# Interface replacements in a minibinder against a bacterial ABM domain-containing protein

The target is a bacterial ABM domain-containing protein.

Target sequence: MIYVIATIELEPGSREQFLAAFHALVPLVHAEQGCLEYGPAIDVATGLGPQLPLRSNVVTVMEKWESIEALKTHLIAPHMDEYRTKVSDIVLGMQLQVVEPA

Starting minibinder: ESRVARFVRENDLDRFSAAALKRLFKQVFREAQRAVRNGEPSDPLFAALFRLQDARHRPARRRYERRQRRASGGHHGAAAQ

The two are predicted to dock like this:
Amino acid sequence: MIYVIATIELEPGSREQFLAAFHALVPLVHAEQGCLEYGPAIDVATGLGPQLPLRSNVVTVMEKWESIEALKTHLIAPHMDEYRTKVSDIVLGMQLQVVEPA
Amino acid sequence: ESRVARFVRENDLDRFSAAALKRLFKQVFREAQRAVRNGEPSDPLFAALFRLQDARHRPARRRYERRQRRASGGHHGAAAQ
Repeated sequence: MIYVIATIELEPGSREQFLAAFHALVPLVHAEQGCLEYGPAIDVATGLGPQLPLRSNVVTVMEKWESIEALKTHLIAPHMDEYRTKVSDIVLGMQLQVVEPA
Repeated sequence: ESRVARFVRENDLDRFSAAALKRLFKQVFREAQRAVRNGEPSDPLFAALFRLQDARHRPARRRYERRQRRASGGHHGAAAQ
């Protein structure tokens, strides 16, 4: 079992448009073999001192997969290509963290 | 190593049009699907996919960064004596 955190940086003002496309993707990803959790999140203010500054043009994707193989199969699923095409003009960058329980 | 994955690794992707990057991405995507399905080595194909994805985002990021530099620097250069 692995955790995946995707950080997606967006063109300012495009986050609502991005989330609409992403919400349409989520049920397709949930149907994939080995998907345990998959969903978008946004920064929320808590007042806690260690919290980093809020990022208004970022969506964080919270993921859990049974294996690295399941993650790799997900990345090449046809619905992921369709999704990438829909949002390519409003995504400025994407980074992944892949971690396992220790 | 796949010929297309090597091509992507060895070339400057900034020289390719958006249409060319999309076509290369689709080709590498299909080859990665085949490699995973057949249990073949796929790591160079995934590396190529992410290089191509980053290259496809780069024009939007450059436009954004240019706008940010203009917005932050607009008034101080005129004070030269």

All structures and binding outcomes described here are computational predictions, and none comes from an experiment.

## Round 1: D43E+F46E+L49Y+F50Y

In binder helix 3, Asp43 forms a salt bridge with target Lys72, Phe46 rests against Lys72, Leu75 and Ile76, Leu49 grazes Ile76, and Phe50 covers Leu75, Met94 and Leu96. Predicted binding deteriorates sharply after these replacements, and the starting design remains the incumbent. No reliable pose emerges. Adding charge and hydroxyl groups probably suits this largely hydrophobic patch poorly.

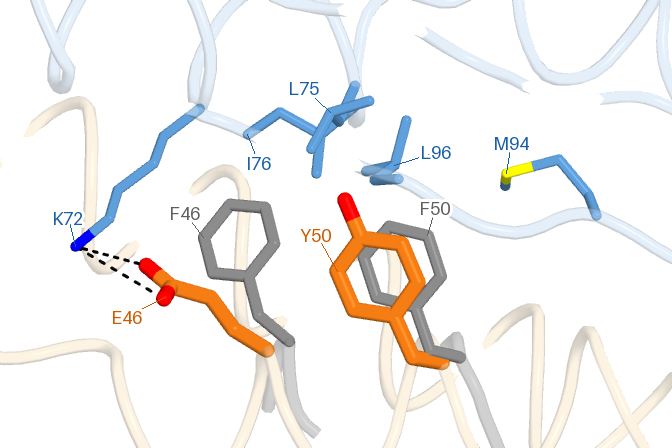
F46E and F50Y near target Lys72, Leu75, Ile76, Met94 and Leu96, with old side chains gray, new ones orange and target residues blue. Dashes in these pictures mark polar contacts in a single prediction; only those that persist from model to model count as bonds in the text.

## Round 2: A32Y+R67P

Ala32 in binder helix 2 lightly contacts target Ile76, while Arg67 in helix 3 pairs with target Glu11. The replacements likely make a far looser binder than the incumbent. The complex cannot be modelled confidently. Tyrosine may crowd the interface, and proline both removes a charge and tends to break helices.

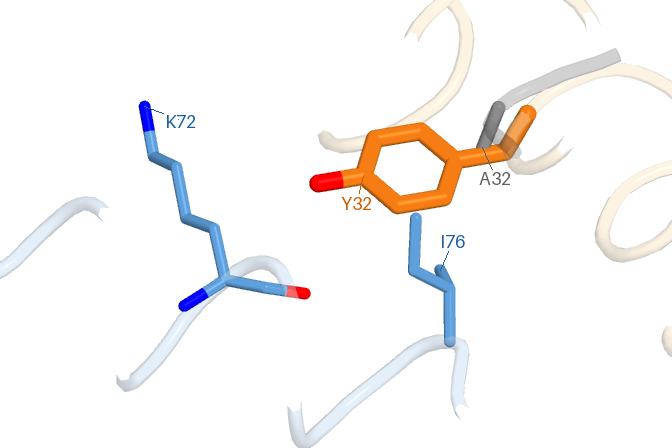
A32Y laid onto the earlier pose, beside target Lys72 and Ile76.

## Round 3: K22M+A32S+F50M+R61D

Binder Lys22 and Ala32 skim target Thr85 and Ile76, respectively; Phe50 covers the hydrophobic patch, and Arg61 hydrogen-bonds to the target's Leu92 backbone. Swapping in this set is expected to leave a much weaker binder. Its placement is uncertain, with the lost aromatic ring and the charge reversal both plausible causes.

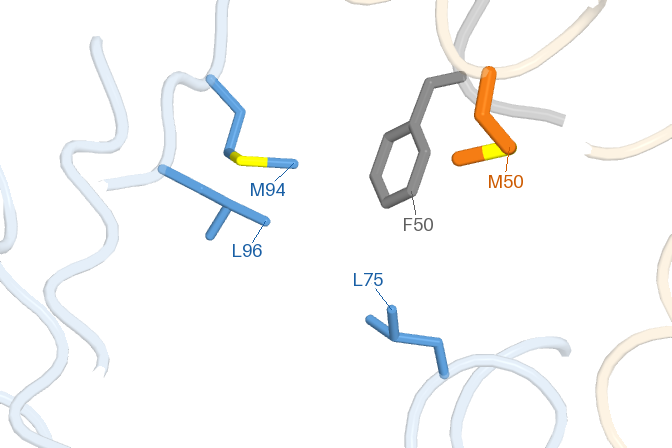
F50M laid onto the earlier pose, with target Leu75, Met94 and Leu96.

## Round 4: Q33W+D43Y

Binder Gln33 lies against target Ile76 and hydrogen-bonds to its backbone, while Asp43 pairs with target Lys72. Modelled binding deteriorates greatly. The binder adopts a different pose, in which Trp33 meets target Leu75, Arg84 and Met94 and Tyr43 has no stable partner. The two original polar contacts may help hold the binder in register.

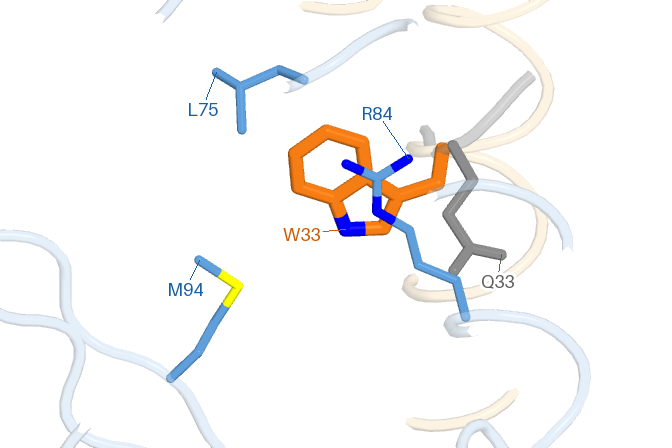
Q33W with the old binder laid onto the new pose, near target Leu75, Arg84 and Met94.

## Round 5: Q33D+R56Q

Binder Gln33 bonds to the target's Ile76 backbone, and Arg56 only brushes target Thr85 and Ser88. This pair likely makes the binder looser than the incumbent. Asp33 still touches Ile76 but loses the hydrogen bond, probably because a carboxylate cannot donate one. Gln56 makes no lasting contact, binder Phe29 leaves target Ala77, and a new salt bridge from Arg61 to target Glu9 does not compensate.

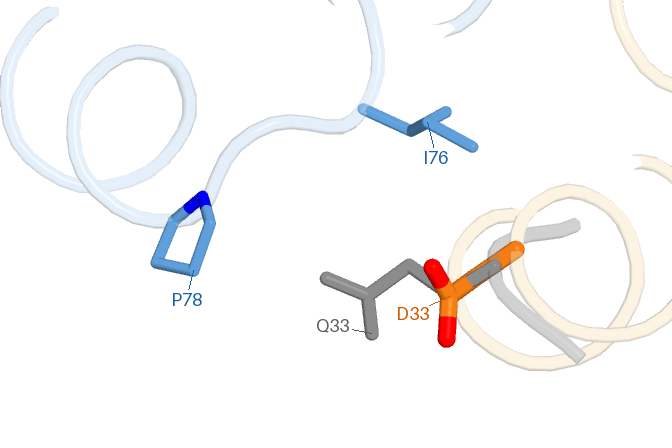
Q33D beside target Ile76 and Pro78.

## Round 6: A18M+R56H+A60L+Y64W

Binder Ala18 has no stable target contact, Arg56 and Ala60 graze the region around target Ser88 and Asp89, and Tyr64 rests on target Pro12 and Leu92. Swapping in these residues is predicted to give a stronger binder, which becomes the incumbent.

His56 now packs against Ser88 and Leu60 against Asp89, Trp64 keeps the tyrosine's partners, and Met18 remains unengaged. Binder Lys26 gains packing with target Asp81, and His57 with target Leu92 and Gly93, although Phe29 loses target Ala77. A closer fit of helix 3 to the target loops may explain the gain, but no single replacement can be credited.

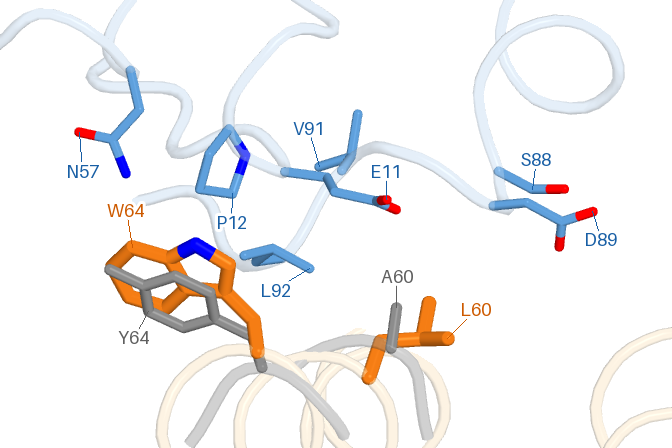
Y64W and A60L among target residues including Pro12, Asp89 and Leu92.

## Round 7: F25Y+H56S

Binder Phe25 lies against target Arg84, and His56 against target Ser88. Computed binding remains comparable, and the incumbent is kept. Tyr25 preserves the packing, Ser56 hydrogen-bonds to Arg84, and binder Arg61 settles against target Leu92. Retaining the ring and exchanging one contact for another appear to leave the balance unchanged.

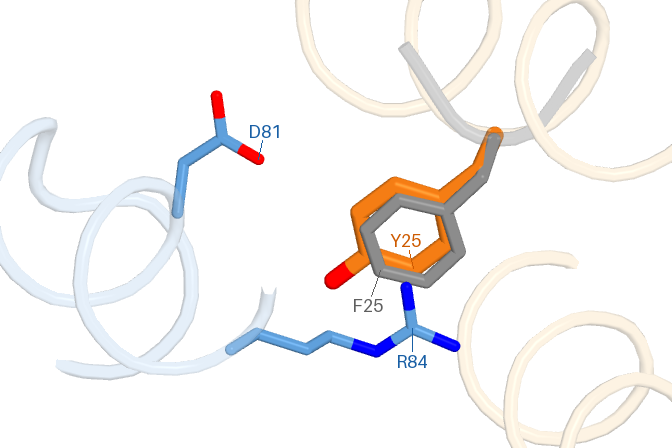
F25Y beside target Asp81 and Arg84.

## Round 8: F25R+K26H+Q33L+R61D

Binder Phe25 touches target Arg84, Gln33 bonds to target Ile76, and Lys26 and Arg61 form salt bridges with target Asp81 and Glu9, respectively. The replacements likely make a much looser binder. No dependable pose is found. Like charges may repel, with Arg25 near Arg84 and Asp61 near Glu9, and leucine cannot supply glutamine's side-chain hydrogen bond.

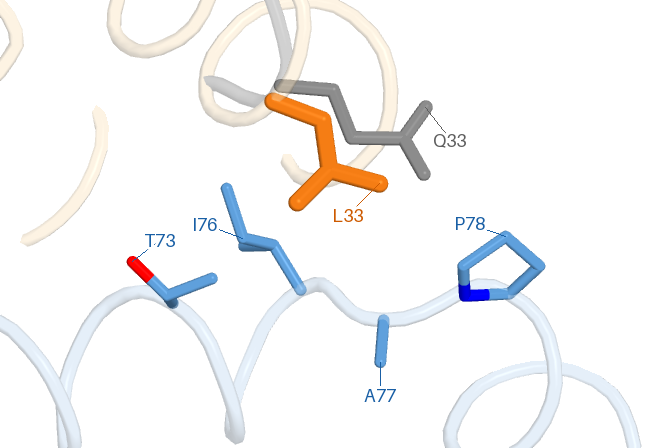
Q33L laid onto the earlier pose, near target Thr73, Ile76, Ala77 and Pro78.

## Round 9: F29L+Q33P+D43N+R61H

Binder Phe29 spans target Ile76 and Asp81, Gln33 bonds to Ile76, and Asp43 and Arg61 pair with target Lys72 and Glu9. Introducing this set is expected to leave a far weaker binder. Its position on the target is unresolved. Proline may distort helix 2 while both salt bridges are compromised, so little can be inferred about Leu29.

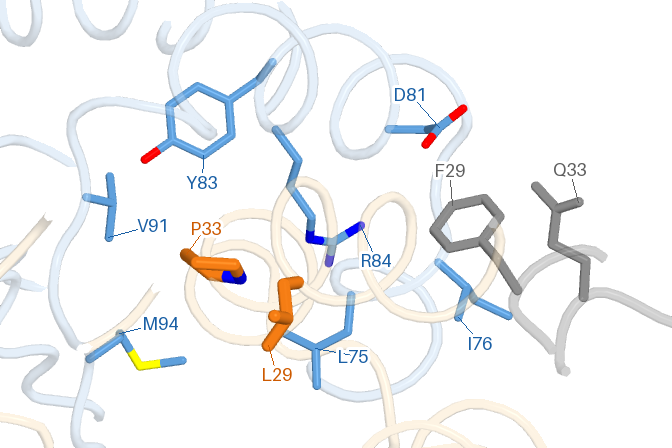
F29L and Q33P laid onto the earlier pose, with target residues including Ile76, Asp81 and Arg84.

## Round 10: F29M+F46M+F50R+L60Y

The binder's Phe29, Phe46 and Phe50 cover the surface around target Leu75 and Ile76, while Leu60 meets target Asp89. Predicted binding deteriorates severely. The variant has no trustworthy pose, plausibly because these rings are removed together and arginine brings a charge to the hydrophobic patch.

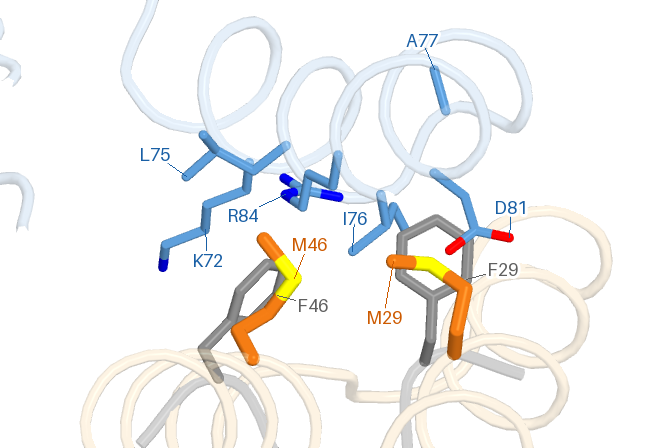
F29M and F46M with target residues including Lys72, Leu75, Ile76 and Asp81.

## Round 11: K26L+F29L+F50L+H57R

Binder Lys26 pairs with target Asp81, Phe29 touches Ile76 and Asp81, Phe50 covers Leu75, Met94 and Leu96, and His57 lies along target Val91, Leu92 and Gly93. The changes likely make the binder far looser than the incumbent. Leu29 and Arg57 keep their predecessors' partners, but Leu26 scarcely reaches Asp81 and Leu50 disengages. The lost salt bridge and hydrophobic packing are the most evident explanations.

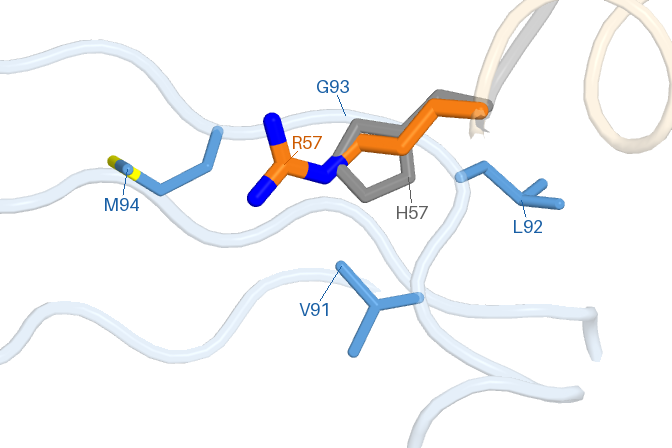
H57R alongside target Val91, Leu92, Gly93 and Met94.

## Round 12: Q33R+H56R

Binder Gln33 bonds to the target's Ile76 backbone, and His56 rests on target Ser88. Swapping in two arginines is predicted to leave a weaker binder. Arg33 keeps the hydrogen bond and also reaches target Pro78, and binder Gln53 gains a bond to target Arg84. However, Arg56 only skims Ser88, and Lys26 loses its packing against target Asp81. These mixed changes do not clearly explain the decline.

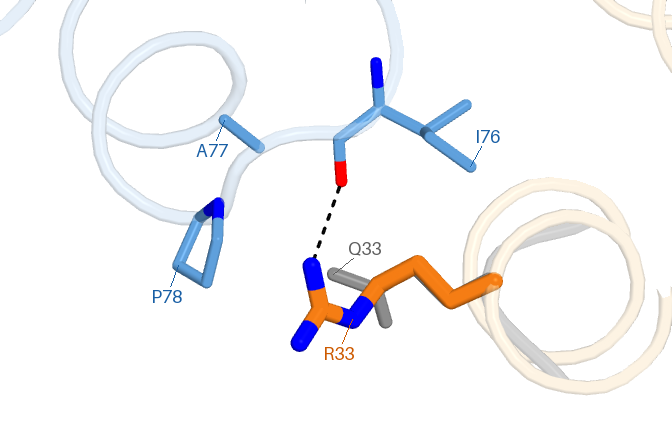
Q33R beside target Ile76, Ala77 and Pro78.

## Round 13: F29M+H56R+L60A+W64Y

Binder Phe29 contacts target Ile76 and Asp81, while His56, Leu60 and Trp64, which revert here to their starting identities, contact target Ser88, Asp89, Pro12 and Leu92. Modelled binding remains comparable, and the incumbent stays.

Met29 retains only Ile76, Lys26 separates from Asp81, and His57 loses Leu92, whereas Ala60 and Tyr64 keep their loop contacts. Binder arginines may offset the losses: Arg56 bonds to target Thr85, Arg61 touches Leu92, and Arg63 engages both the side chain and backbone of Asp89.

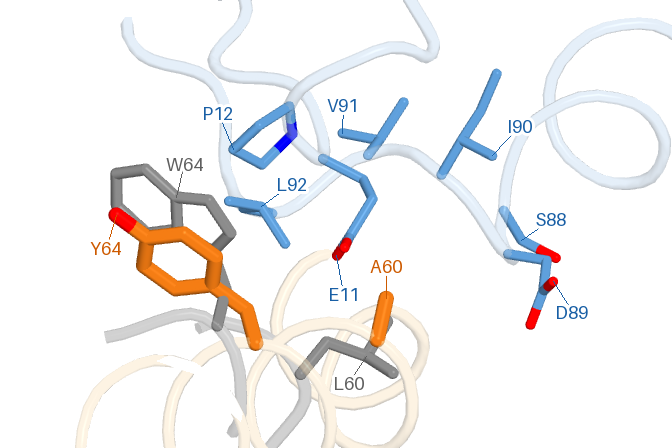
L60A and W64Y among target residues including Pro12, Asp89 and Leu92.

## Round 14: F29D+Q33W

Binder Phe29 and Gln33 both contact target Ile76, and Phe29 also meets target Asp81. The pair likely makes a much looser binder. Asp29 merely grazes target Arg84, Trp33 finds no steady partner, and binder Lys26 and Phe50 lose packing against Asp81 and target Met94, respectively. A carboxylate probably fits poorly between a hydrophobic side chain and another acid, although tryptophan may share the blame.

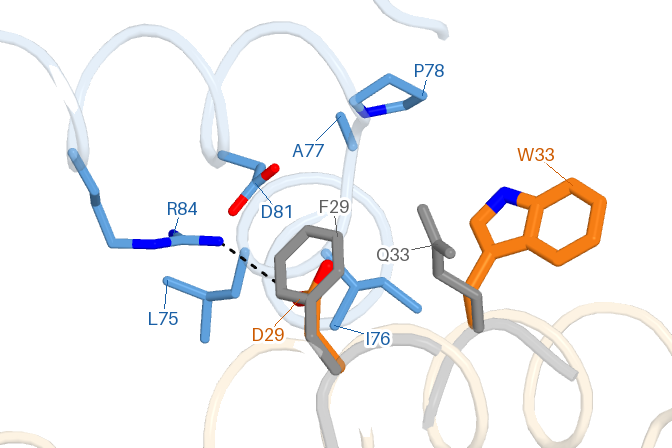
F29D and Q33W with target residues including Ile76, Asp81 and Arg84.

## Round 15: F29L+W64M

Binder Phe29 sits against target Ile76 and Asp81, and Trp64 against target Pro12 and Leu92. Exchanging both rings is expected to yield a stronger binder, and this design becomes the incumbent. Leu29 keeps the same partners, while Met64 retains Pro12 and Leu92 and adds target Glu11. Leucine seems to supply enough hydrophobic surface, and flexible methionine may conform better to the loops, but their contributions are not separated.

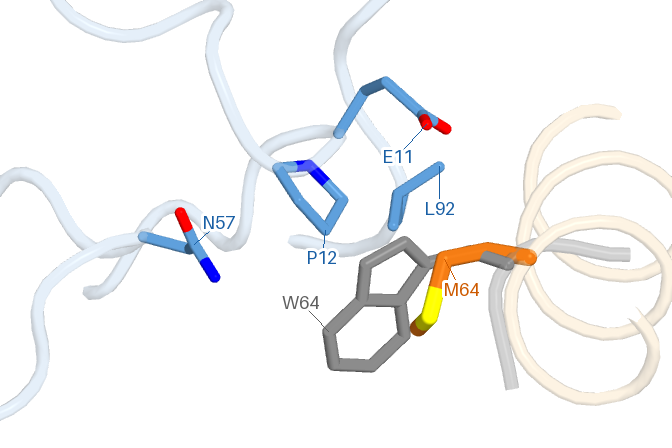
W64M near target Glu11, Pro12, Asn57 and Leu92.

## Round 16: A32F+H57M

Binder Ala32 just reaches target Ile76, and His57 follows target Val91, Leu92 and Gly93, where a loop enters a strand. Computed binding deteriorates steeply. No convincing complex is obtained. Phenylalanine may be too large for the space, and methionine may not reproduce the fit of histidine's flat, polar ring.

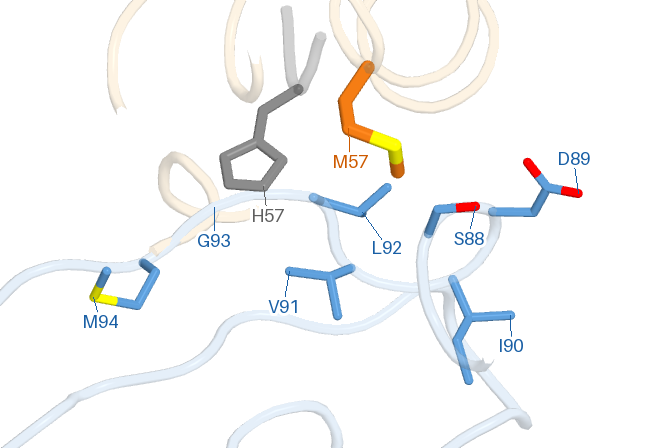
H57M laid onto the earlier pose, along target Ser88 through Met94.

## Round 17: A19P+F46V+H57Q+M64Y

Binder Ala19 has no regular target partner, Phe46 covers target Lys72, Leu75 and Ile76, His57 follows Val91 through Gly93, and Met64 meets Glu11, Pro12 and Leu92. These replacements likely make the binder far looser than the incumbent.

Val46 hardly reaches Leu75 and Ile76, Tyr64 loses Glu11, and binder Lys26 loses a hydrogen bond to target Thr85. Gln57 keeps the histidine's contacts. Reduced packing at position 46 is a plausible cause, and Pro19, though unengaged, may destabilize helix 2.

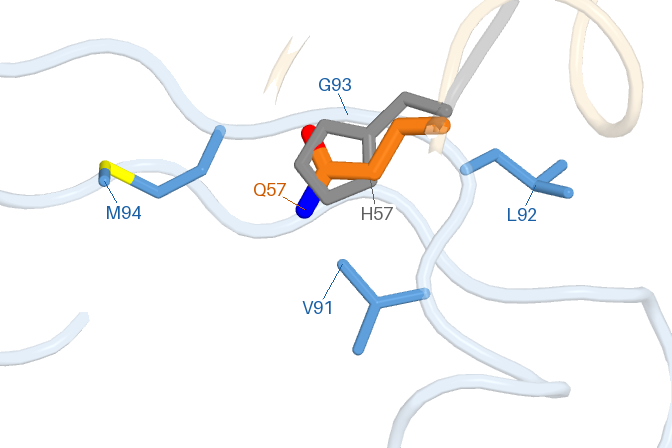
H57Q alongside target Val91, Leu92, Gly93 and Met94.

## Round 18: H56Y+H57Q+L60A+M64Y

Binder His56 hydrogen-bonds to the target's Ser88 backbone, His57 lies along Val91 through Gly93, Leu60 touches Asp89, and Met64 meets Glu11, Pro12 and Leu92. Swapping in this set is predicted to leave a much weaker binder. Tyr56 touches Ser88 without the bond, Gln57 and Ala60 make only glancing contacts, Tyr64 loses Glu11, and Lys26 again loses target Thr85. Helix 3 appears to loosen at several neighbouring points.

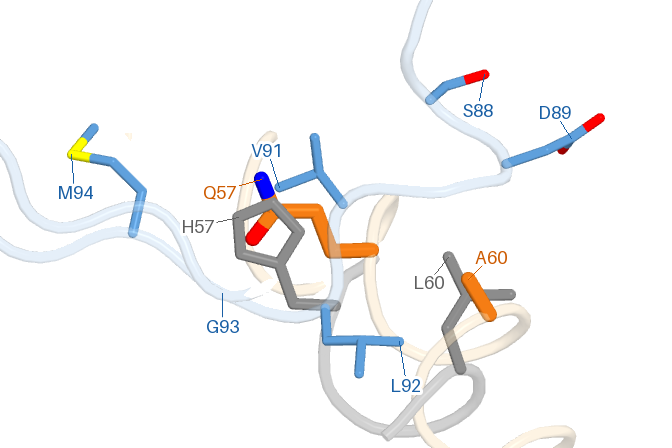
H57Q and L60A with target residues including Asp89, Val91, Leu92 and Gly93.

## The design carrying A18M+F29L+R56H+A60L+Y64M

The best design is the incumbent from round 15, which builds on round 6. It is predicted to bind far better than the starting design, and its interface is modelled with confidence.

Final sequence: ESRVARFVRENDLDRFSMAALKRLFKQVLREAQRAVRNGEPSDPLFAALFRLQDAHHRPLRRRMERRQRRASGGHHGAAAQ

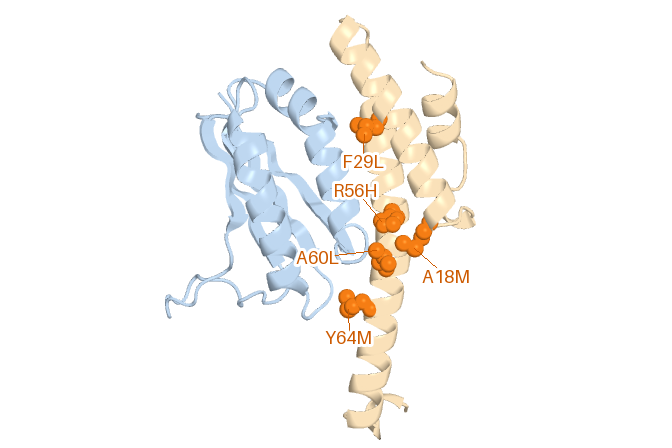
The final complex, with the target pale blue, the binder pale orange and side chains that differ from the start shown as orange spheres.

## What the predictions favor

Because every round combines replacements, preferences at individual positions are inferences. The predictions favor hydrophobic cover over target Leu75, Ile76 and Met94, supplied by binder Phe46 and Phe50 with Val36 and Leu29. Every variant altering either of those phenylalanines fares far worse, whereas position 29 accommodates leucine, phenylalanine or methionine. At binder position 25, phenylalanine or tyrosine suits target Arg84.

Around this core, the favored charges are complementary: binder Lys26, Asp43, Arg61 and Arg67 pair with target Asp81, Lys72, Glu9 and Glu11, respectively. Binder Gln33, at the target's Ile76 backbone, and His57, along target Val91 through Gly93, are best retained, since even variants that preserve their contacts fare worse. Against the target loops, the preferred combination is binder His56, Leu60 and Met64, with some latitude at each.

The predictions disfavor charged residues at binder positions 29, 46 and 50, smaller side chains at 46 and 50, bulky rings at 32, an acid at 61, and proline within either contacting helix.